# Mutating a minibinder against a PilZ domain-containing protein

The target is a PilZ domain-containing protein from Gammaproteobacteria.

Target sequence: MYPEQKVENRYFPRIRLSMKVDLIRRGQNIGSAVTQDLSLGGMALELEKPNLIPNDIVLLEVWIHGVVQTLRGFVIYTVKNKSGIMLIGMSKEATRAYFNFLRDMNIPLRMVLDKASH

Starting binder: GKSSSGRKFLLSLIAPDIEYFENLLEFFGLSEEKIEEFRKDFRKKYKEIIKKNKAKKSSPFRIARELLEAMQKIFAKIIAKN

Structure prediction before any mutation:
């Protein structure tokens, strides 16, 4: 029996969805990544190259309905080319776009959307 | 000073993240009462986390991570009840 290993506490449902992310640090594109899963609270990334370290803050540029949105992430871990990202404070516009994107993609937000649809 | 950069880092995360979760509660259609519940619950947890980590002399990064996780937990709890 394989021991199950928890990397971090997760409070939001996650869905496997691949989405390209451009990584920005100090105003420069430092490479790209592809999401392995994502949620309202975070993302697991497969990095093009291992350029993120724990406790970094990175900007994440994503295309949502033809518009580039800038999300902000706090790096929780990086192992080889995989990073765990906690989404942190971003503009209200970007927050709304990301929230609506997840809802429109039918990503299961059941733990947080148990109420009737809005 | 260098010691102030850790405090500045913490402040740069906390205020925007409180607003982020307040915006999410609004987008879920929750009342101002529930948003205030989030603020109240986080203020209480903030005091506990700061006191614990001051006694342990934790780094600003550890404190920031713990506060961010507390926000997510409090938010998820409020959403689950509503």
């Amino acid at each position: 029996m394989y021991p199950e290993q928890k990397v971090e506490n997760r409070y939001f449902p996650r869905i496997r969805l691949s989405m390209k992310v451009d990584l920005i640090r100090r105003g420069q594109n430092i490479g790209s990544a592809v999401t392995q899963d994502l949620s309202l609270g975070g993302m697991a990334l497969e990095l093009e190259k291992p350029n993120l370290i724990p406790n970094d803050i990175v900007l994440l540029e994503v295309w949502i309905h033809g518009v580039v949105q800038t999300l902000r992430g706090f790096v929780i871990y990086t192992v080889k080319n995989k990073s765990g990202i906690m989404l942190i404070g971003m503009s209200k516009e970007a927050t709304r776009a990301y929230f609506n994107f997840l809802r429109d993609m039918n990503i299961p937000l059941r733990m947080v959307l148990d109420k009737a649809s809005h | 000073g260098k010691s102030s950069s850790g405090r500045k880092f913490l402040l740069s995360l906390i205020a925007p993240d409180i607003e982020y979760f307040e915006n999410l509660l609004e987008f879920f259609g929750l009342s101002e009462e529930k948003i205030e519940e989030f603020r109240k619950d986080f203020r209480k947890k903030y005091k506990e986390i700061i006191k614990k980590n001051k006694a342990k002399k934790s780094s600003p990064f550890r404190i920031a991570r713990e506060l961010l996780e507390a926000m997510q937990k409090i938010f998820a709890k409020i959403i689950a009840k509503n």

All structures and binding effects described here come from computation, not from experiment.

## Round 1: L13→F and P16→E

In the binder's first helix, L13 grazes target I57 and R72, and P16 grazes target R72 and G89. What do L13→F and P16→E do?

Result: Computed binding goes up sharply. F13 packs against target I57 and I88, and E16 forms a salt bridge with target R72. A larger hydrophobic group and a complementary charge may both contribute. The pair joins the parent sequence, the best design so far and the basis for the next round.

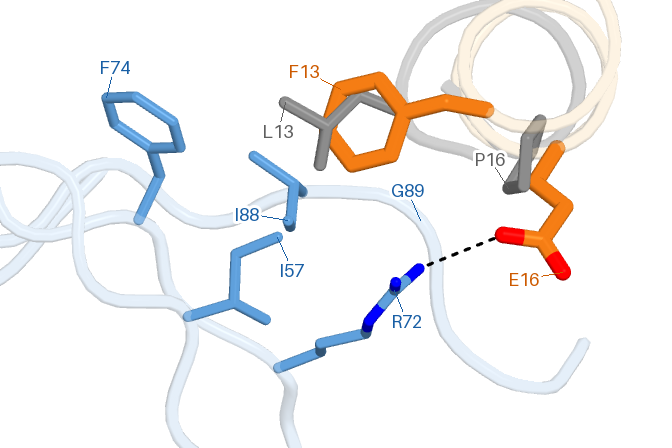
L13→F and P16→E near target I57, R72 and I88, with old side chains gray, new ones orange and target residues blue. Only one of the repeated predictions is pictured each time, with dashes for its possible hydrogen bonds; the text counts only contacts that most of the models share.

## Round 2: F27→L and R62→D

F27, in helix 1, lies against target K92, T95, R96 and F99, while R62, in helix 3, has no stable contact. How do leucine and aspartate compare?

Result: The variant ranks higher, and both mutations are kept. L27 retains its packing except against target K92, and D62 hydrogen-bonds to target N55. Leucine appears sufficient at 27, but either mutation could account for the gain.

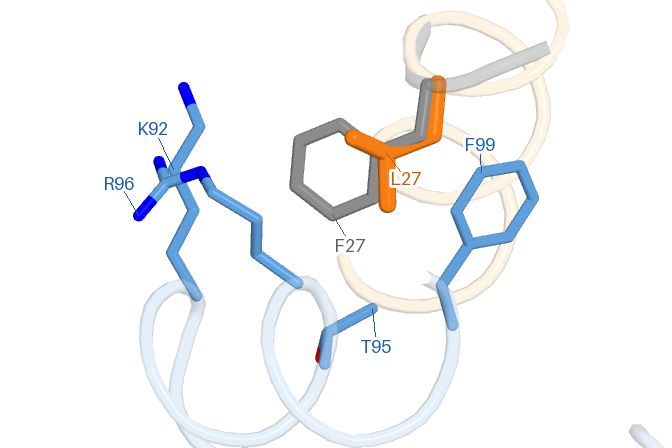
F27→L beside target K92, T95, R96 and F99.

## Round 3: L24→T and N82→Y

L24, in helix 1, packs against target T95, and the terminal N82 hydrogen-bonds through its backbone to target R110. What follows from threonine at 24 and tyrosine at 82?

Result: The design ranks far worse, so the parent sequence stands. T24 touches target F99 instead, and Y82 only brushes R110. Threonine is smaller, more polar and less suited to helices than leucine, a plausible cost, though the lost hydrogen bond could also matter.

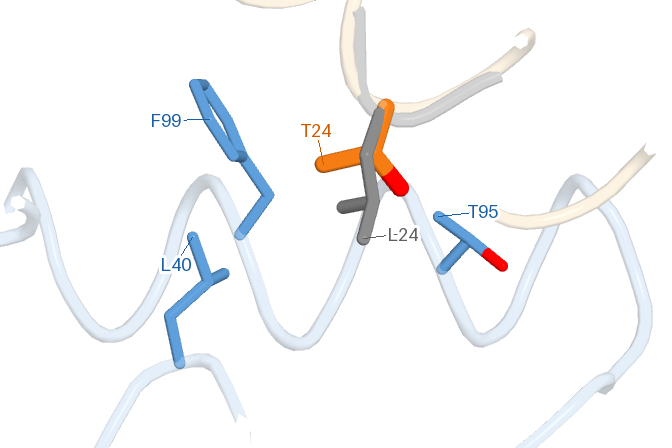
L24→T among target L40, T95 and F99.

## Round 4: D17→Q and F75→N

D17, in helix 1, hydrogen-bonds to the backbone of target G89, and F75, in helix 3, rests on target F12 and L40. What if both become amides?

Result: Computed binding is about level, and neither mutation is kept. Q17 preserves the hydrogen bond and packs against target I88, while N75 hardly reaches F12. Either the ring at 75 is dispensable or other contacts make up for it.

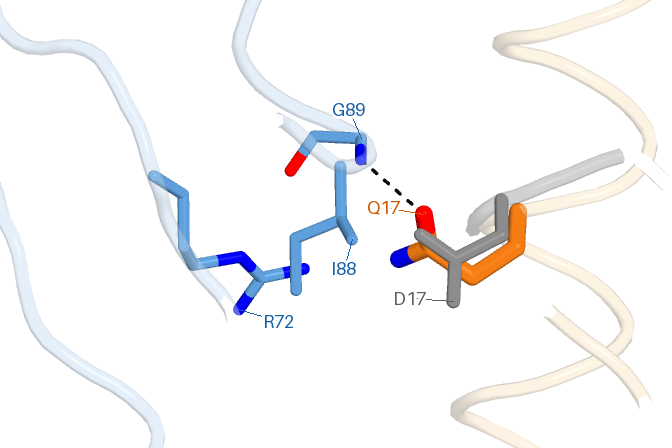
D17→Q near target R72, I88 and G89.

## Round 5: F61→W and D62→N

In helix 3, F61 packs against target N55 and D62 hydrogen-bonds to it. How do a larger ring and a neutral amide fare?

Result: The ranking barely moves, and the parent sequence stays. W61 extends to target I57 and F74, but N62 loses the hydrogen bond. The effects may cancel, or both may be small.

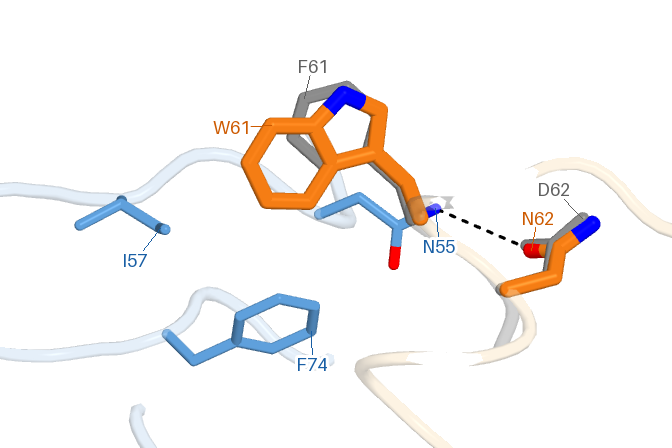
F61→W and D62→N beside target N55, I57 and F74.

## Round 6: N23→D and K45→E

N23, in helix 1, leans on target K92, while K45, in helix 2, has no lasting contact. What happens when both become acidic?

Result: The pair is expected to make little difference and is set aside. D23 adds a salt bridge to K92, and E45 stays clear of the target. Surface charge pairs compete with water, which may limit the benefit.

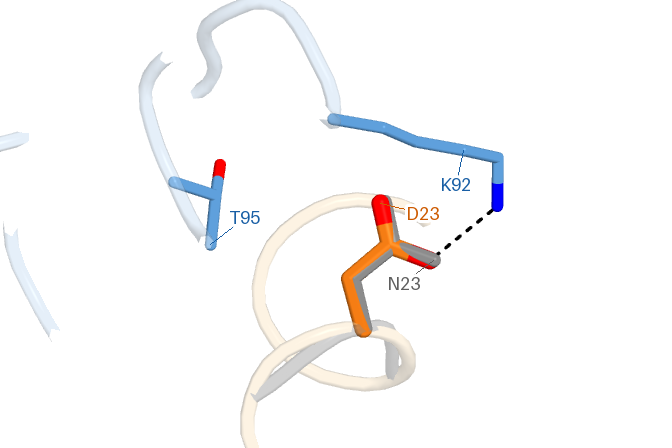
N23→D near target K92 and T95.

## Round 7: Y20→F and N23→D

Y20, in helix 1, covers target I88, G89, M90 and T95, and N23 touches target K92. What comes of removing the hydroxyl at 20 while placing aspartate at 23?

Result: The variant ranks alongside the parent sequence, which is retained. F20 keeps the same packing and adds target L87, and D23 again pairs with K92. The ring at 20 seems to serve without its hydroxyl.

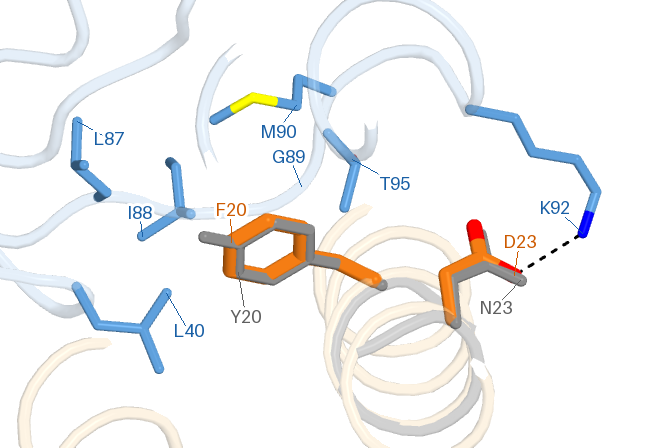
Y20→F and N23→D with target L87, I88, G89, M90, K92 and T95.

## Round 8: L27→D and A76→E

L27 sits against target T95, R96 and F99, and A76, in helix 3, against target Y11 and F12. What is the effect of an acid at each site?

Result: Computed binding drops steeply, and both mutations are discarded. The binder has no reliably predicted placement, so its new contacts are unknown. Pressing charges against aromatic surfaces probably carries a dehydration cost, at either site or both.

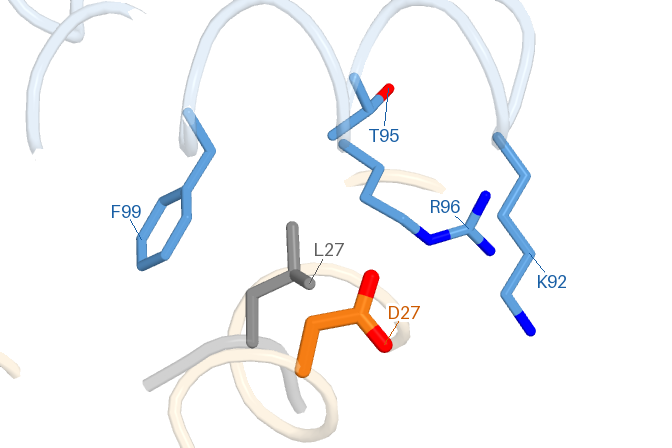
L27→D, overlaid on the parent sequence's pose, near target T95, R96 and F99.

## Round 9: L27→S and R65→V

L27 contacts target T95, R96 and F99. R65, in helix 3, lies across target F74 and I76 and hydrogen-bonds to the I76 backbone. How do the shorter serine and valine perform?

Result: They rank far lower and are dropped, again with no dependable model of the complex. Both polar replacements at 27 accompany large losses, suggesting a need for hydrophobic bulk. Neither is tested alone, however, and valine cannot supply arginine's side-chain hydrogen bond.

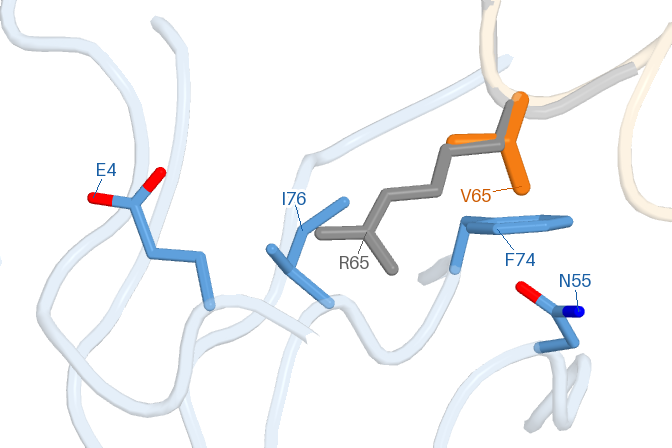
R65→V, overlaid on the parent sequence's pose, near target N55, F74 and I76.

## Round 10: F21→H and A64→L

F21, in helix 1, has no steady partner on the target, and A64, in helix 3, just reaches target F74. What do histidine and leucine bring?

Result: The pair is expected to help and enters the parent sequence. L64 packs against F74, while H21 makes no stable contact. Filling space beside the target's ring is the simplest explanation, though an indirect effect of H21 remains possible.

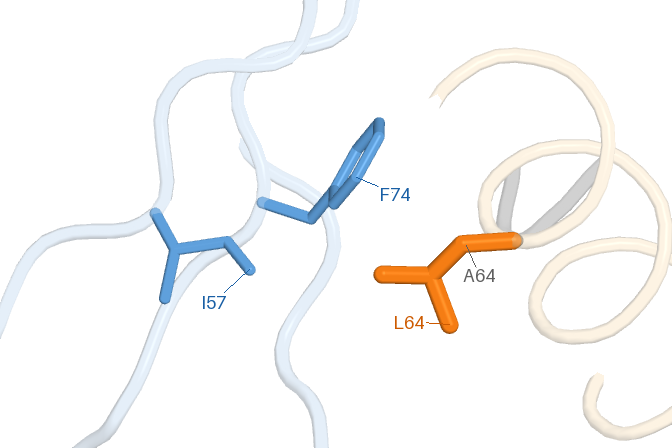
A64→L beside target I57 and F74.

## Round 11: S5→R and S58→I

Neither S5, in helix 1, nor S58, in a loop, steadily touches the target. What do arginine and isoleucine do there?

Result: Computed binding is essentially unchanged, and the parent sequence stays. Neither new residue engages the target. Binder R65 loses a hydrogen bond to target N55, at no evident cost.

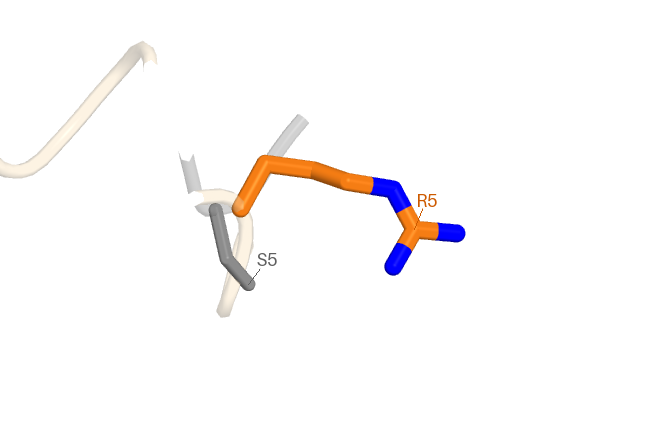
S5→R, with no target residue near enough to show.

## Round 12: L64→F and E69→F

In helix 3, L64 meets target F74 and E69 meets target M86. What does phenylalanine do at both positions?

Result: The design ranks about the same and is not adopted. F64 additionally reaches target I57, and F69 reaches target I76. Leucine may already provide the useful packing at 64, and the wider coverage brings no net predicted gain.

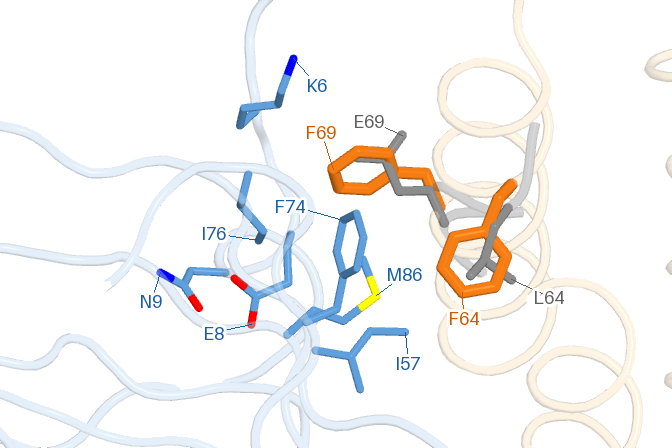
L64→F and E69→F near target I57, F74, I76 and M86.

## Round 13: Y20→H and L68→W

Y20 spans target I88, G89, M90 and T95, while L68, in helix 3, nestles against target F74, M86 and I88. How do histidine at 20 and tryptophan at 68 compare?

Result: The mutations are expected to hurt and are not kept. H20 hydrogen-bonds to T95 but leaves I88. W68 keeps leucine's partners, yet binder L64 loses target F74 and binder I79 loses target F12. Tryptophan may crowd the interface, or histidine may be too small and polar for a site that accepts tyrosine and phenylalanine.

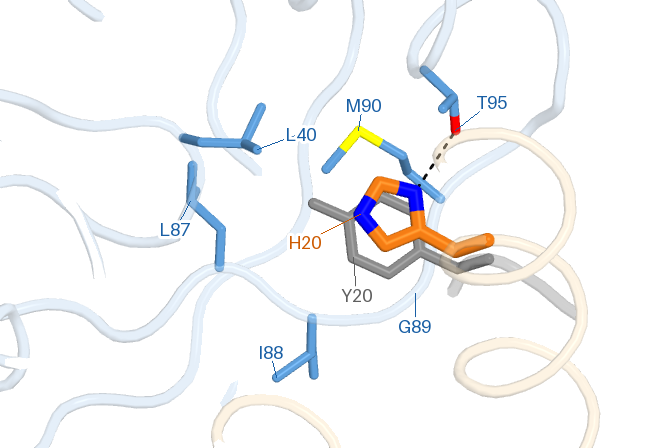
Y20→H near target I88, G89, M90 and T95.

## Round 14: R43→K and S58→I

R43, in helix 2, and the loop residue S58 both lack stable target contacts. What changes with lysine and isoleucine?

Result: Computed binding holds steady, as does the parent sequence. Both residues remain off the interface, which likely explains the indifference.

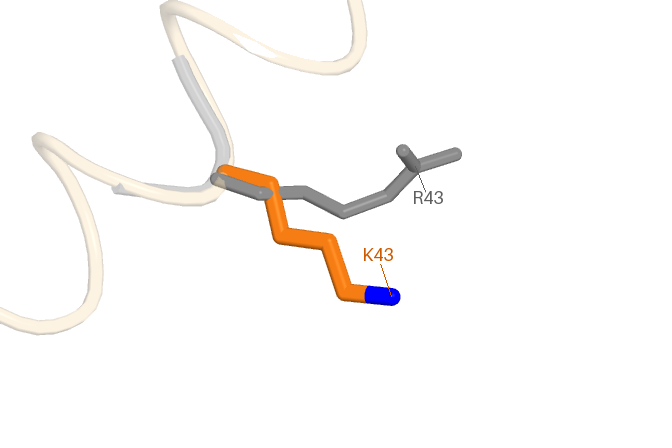
R43→K, with no target residue within drawing range.

## Round 15: D17→S and I79→V

D17 touches target I88 and bonds to the target G89 backbone. I79, in helix 3, packs against target F12 and R110, with a backbone hydrogen bond to R110. What happens when both shrink?

Result: The variant ranks level with the parent sequence and is passed over. S17 bonds to the I88 backbone instead, and V79 trades its contacts for target M111. Gains and losses elsewhere suggest a rearrangement with little net effect.

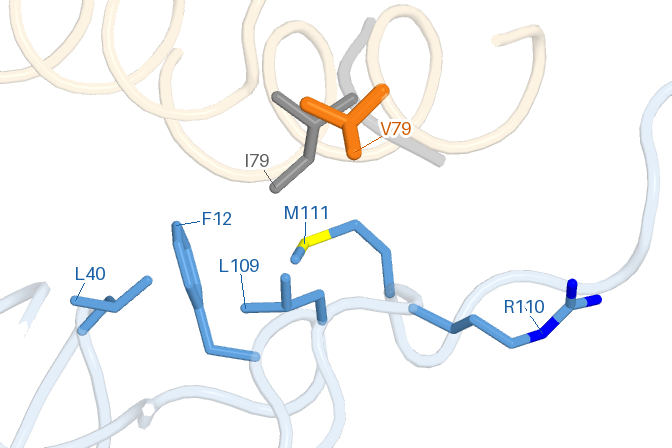
I79→V near target F12, R110 and M111.

## Round 16: D17→S and K77→E

D17 engages target I88 and G89, whereas K77, in helix 3, has no persistent contact. How does serine at 17 fare alongside a charge reversal at 77?

Result: No appreciable change is predicted, and neither mutation is retained. S17 again bonds to the I88 backbone, and E77 finds no partner. Contacts elsewhere shift as in round 15, pointing to the shared serine as their cause.

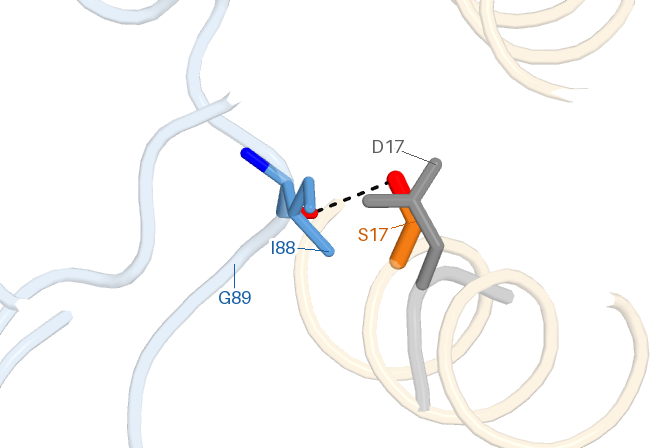
D17→S beside target I88 and G89.

## Round 17: D17→S and L30→F

D17 contacts target I88 and G89, and L30, in a loop, has no steady partner. What about serine at 17 with phenylalanine at 30?

Result: The ranking is much the same, so the parent sequence remains. S17 repeats its bond to I88, and F30 stays off the interface. Position 17 apparently does not need a negative charge.

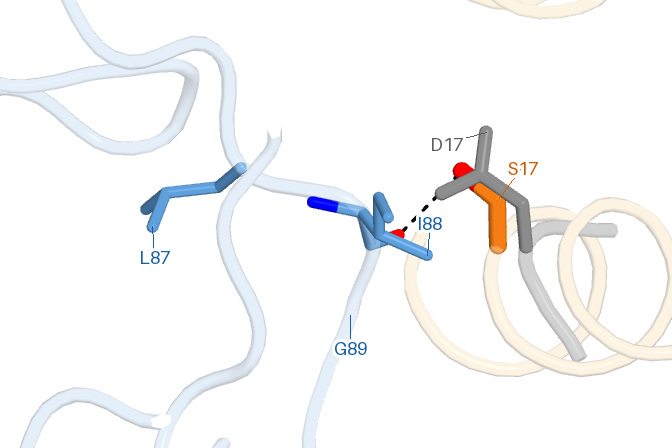
D17→S near target L87, I88 and G89.

## Round 18: D17→N and L24→A

D17 bonds to the target G89 backbone and touches target I88, while L24 packs against target T95. What do asparagine and alanine do?

Result: Computed binding goes down sharply, and the pair is dropped. N17 preserves aspartate's contacts, while A24 touches target F99 instead of T95. Binder R65 also loses its hydrogen bonds, and binder F75 leaves target L40. Since 17 tolerates other polar residues and L24→T also accompanies a large loss, shrinking L24 is the likelier cause, though it is never tested alone.

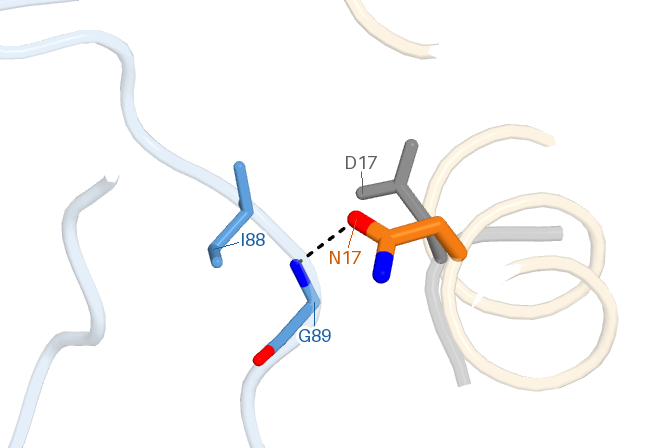
D17→N beside target I88 and G89.

## The final design

The best design is the parent sequence from round 10, carrying L13→F, P16→E, F21→H, F27→L, R62→D and A64→L. It ranks far better than the start, and its interface is predicted with confidence.

Final binder: GKSSSGRKFLLSFIAEDIEYHENLLELFGLSEEKIEEFRKDFRKKYKEIIKKNKAKKSSPFDILRELLEAMQKIFAKIIAKN

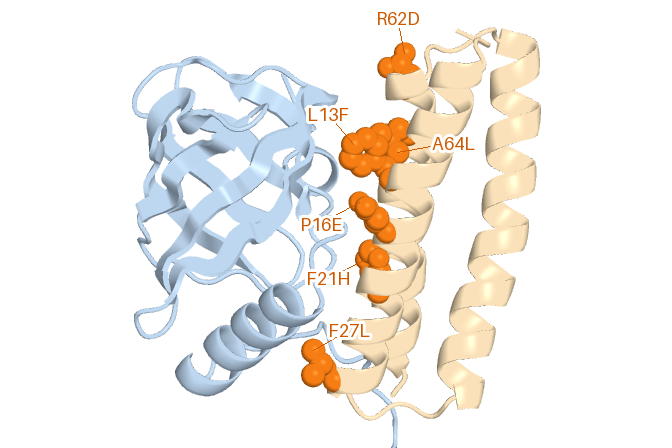
The final complex, with the target pale blue, the binder pale orange and the mutated side chains as orange spheres.

## What this target wants from a binder

The predictions favor hydrophobic packing from helices 1 and 3, supported by polar contacts. Because mutations come in pairs, individual preferences remain inferences.

In helix 1, they favor phenylalanine at 13 against target I57, with glutamate at 16 facing target R72. Position 17 accepts several polar side chains that can bond to the target backbone. Position 20 suits tyrosine or phenylalanine over target I88 to M90, and leucines at 24 and 27 suit the target helix bearing T95 and F99. Binder F28, never varied, packs against target L40, F99 and L109.

In helix 3, they favor leucine or phenylalanine at 64 against target F74, arginine at 65 reaching the target I76 backbone, and leucine at 68 against target F74, M86 and I88. Binder Q72 bonds to the target G41 backbone, and A76 sits against target Y11 and F12. D62 arrives with a predicted gain, but its bond to target N55 is absent from the final model.

The changes to avoid are those accompanying predicted losses: small or polar residues at 24 and 27, valine at 65, glutamate at 76, histidine at 20 paired with tryptophan at 68, and possibly tyrosine at 82. Larger rings at 61 and 69, a salt bridge at 23, and most mutations away from the interface bring no clear computed benefit.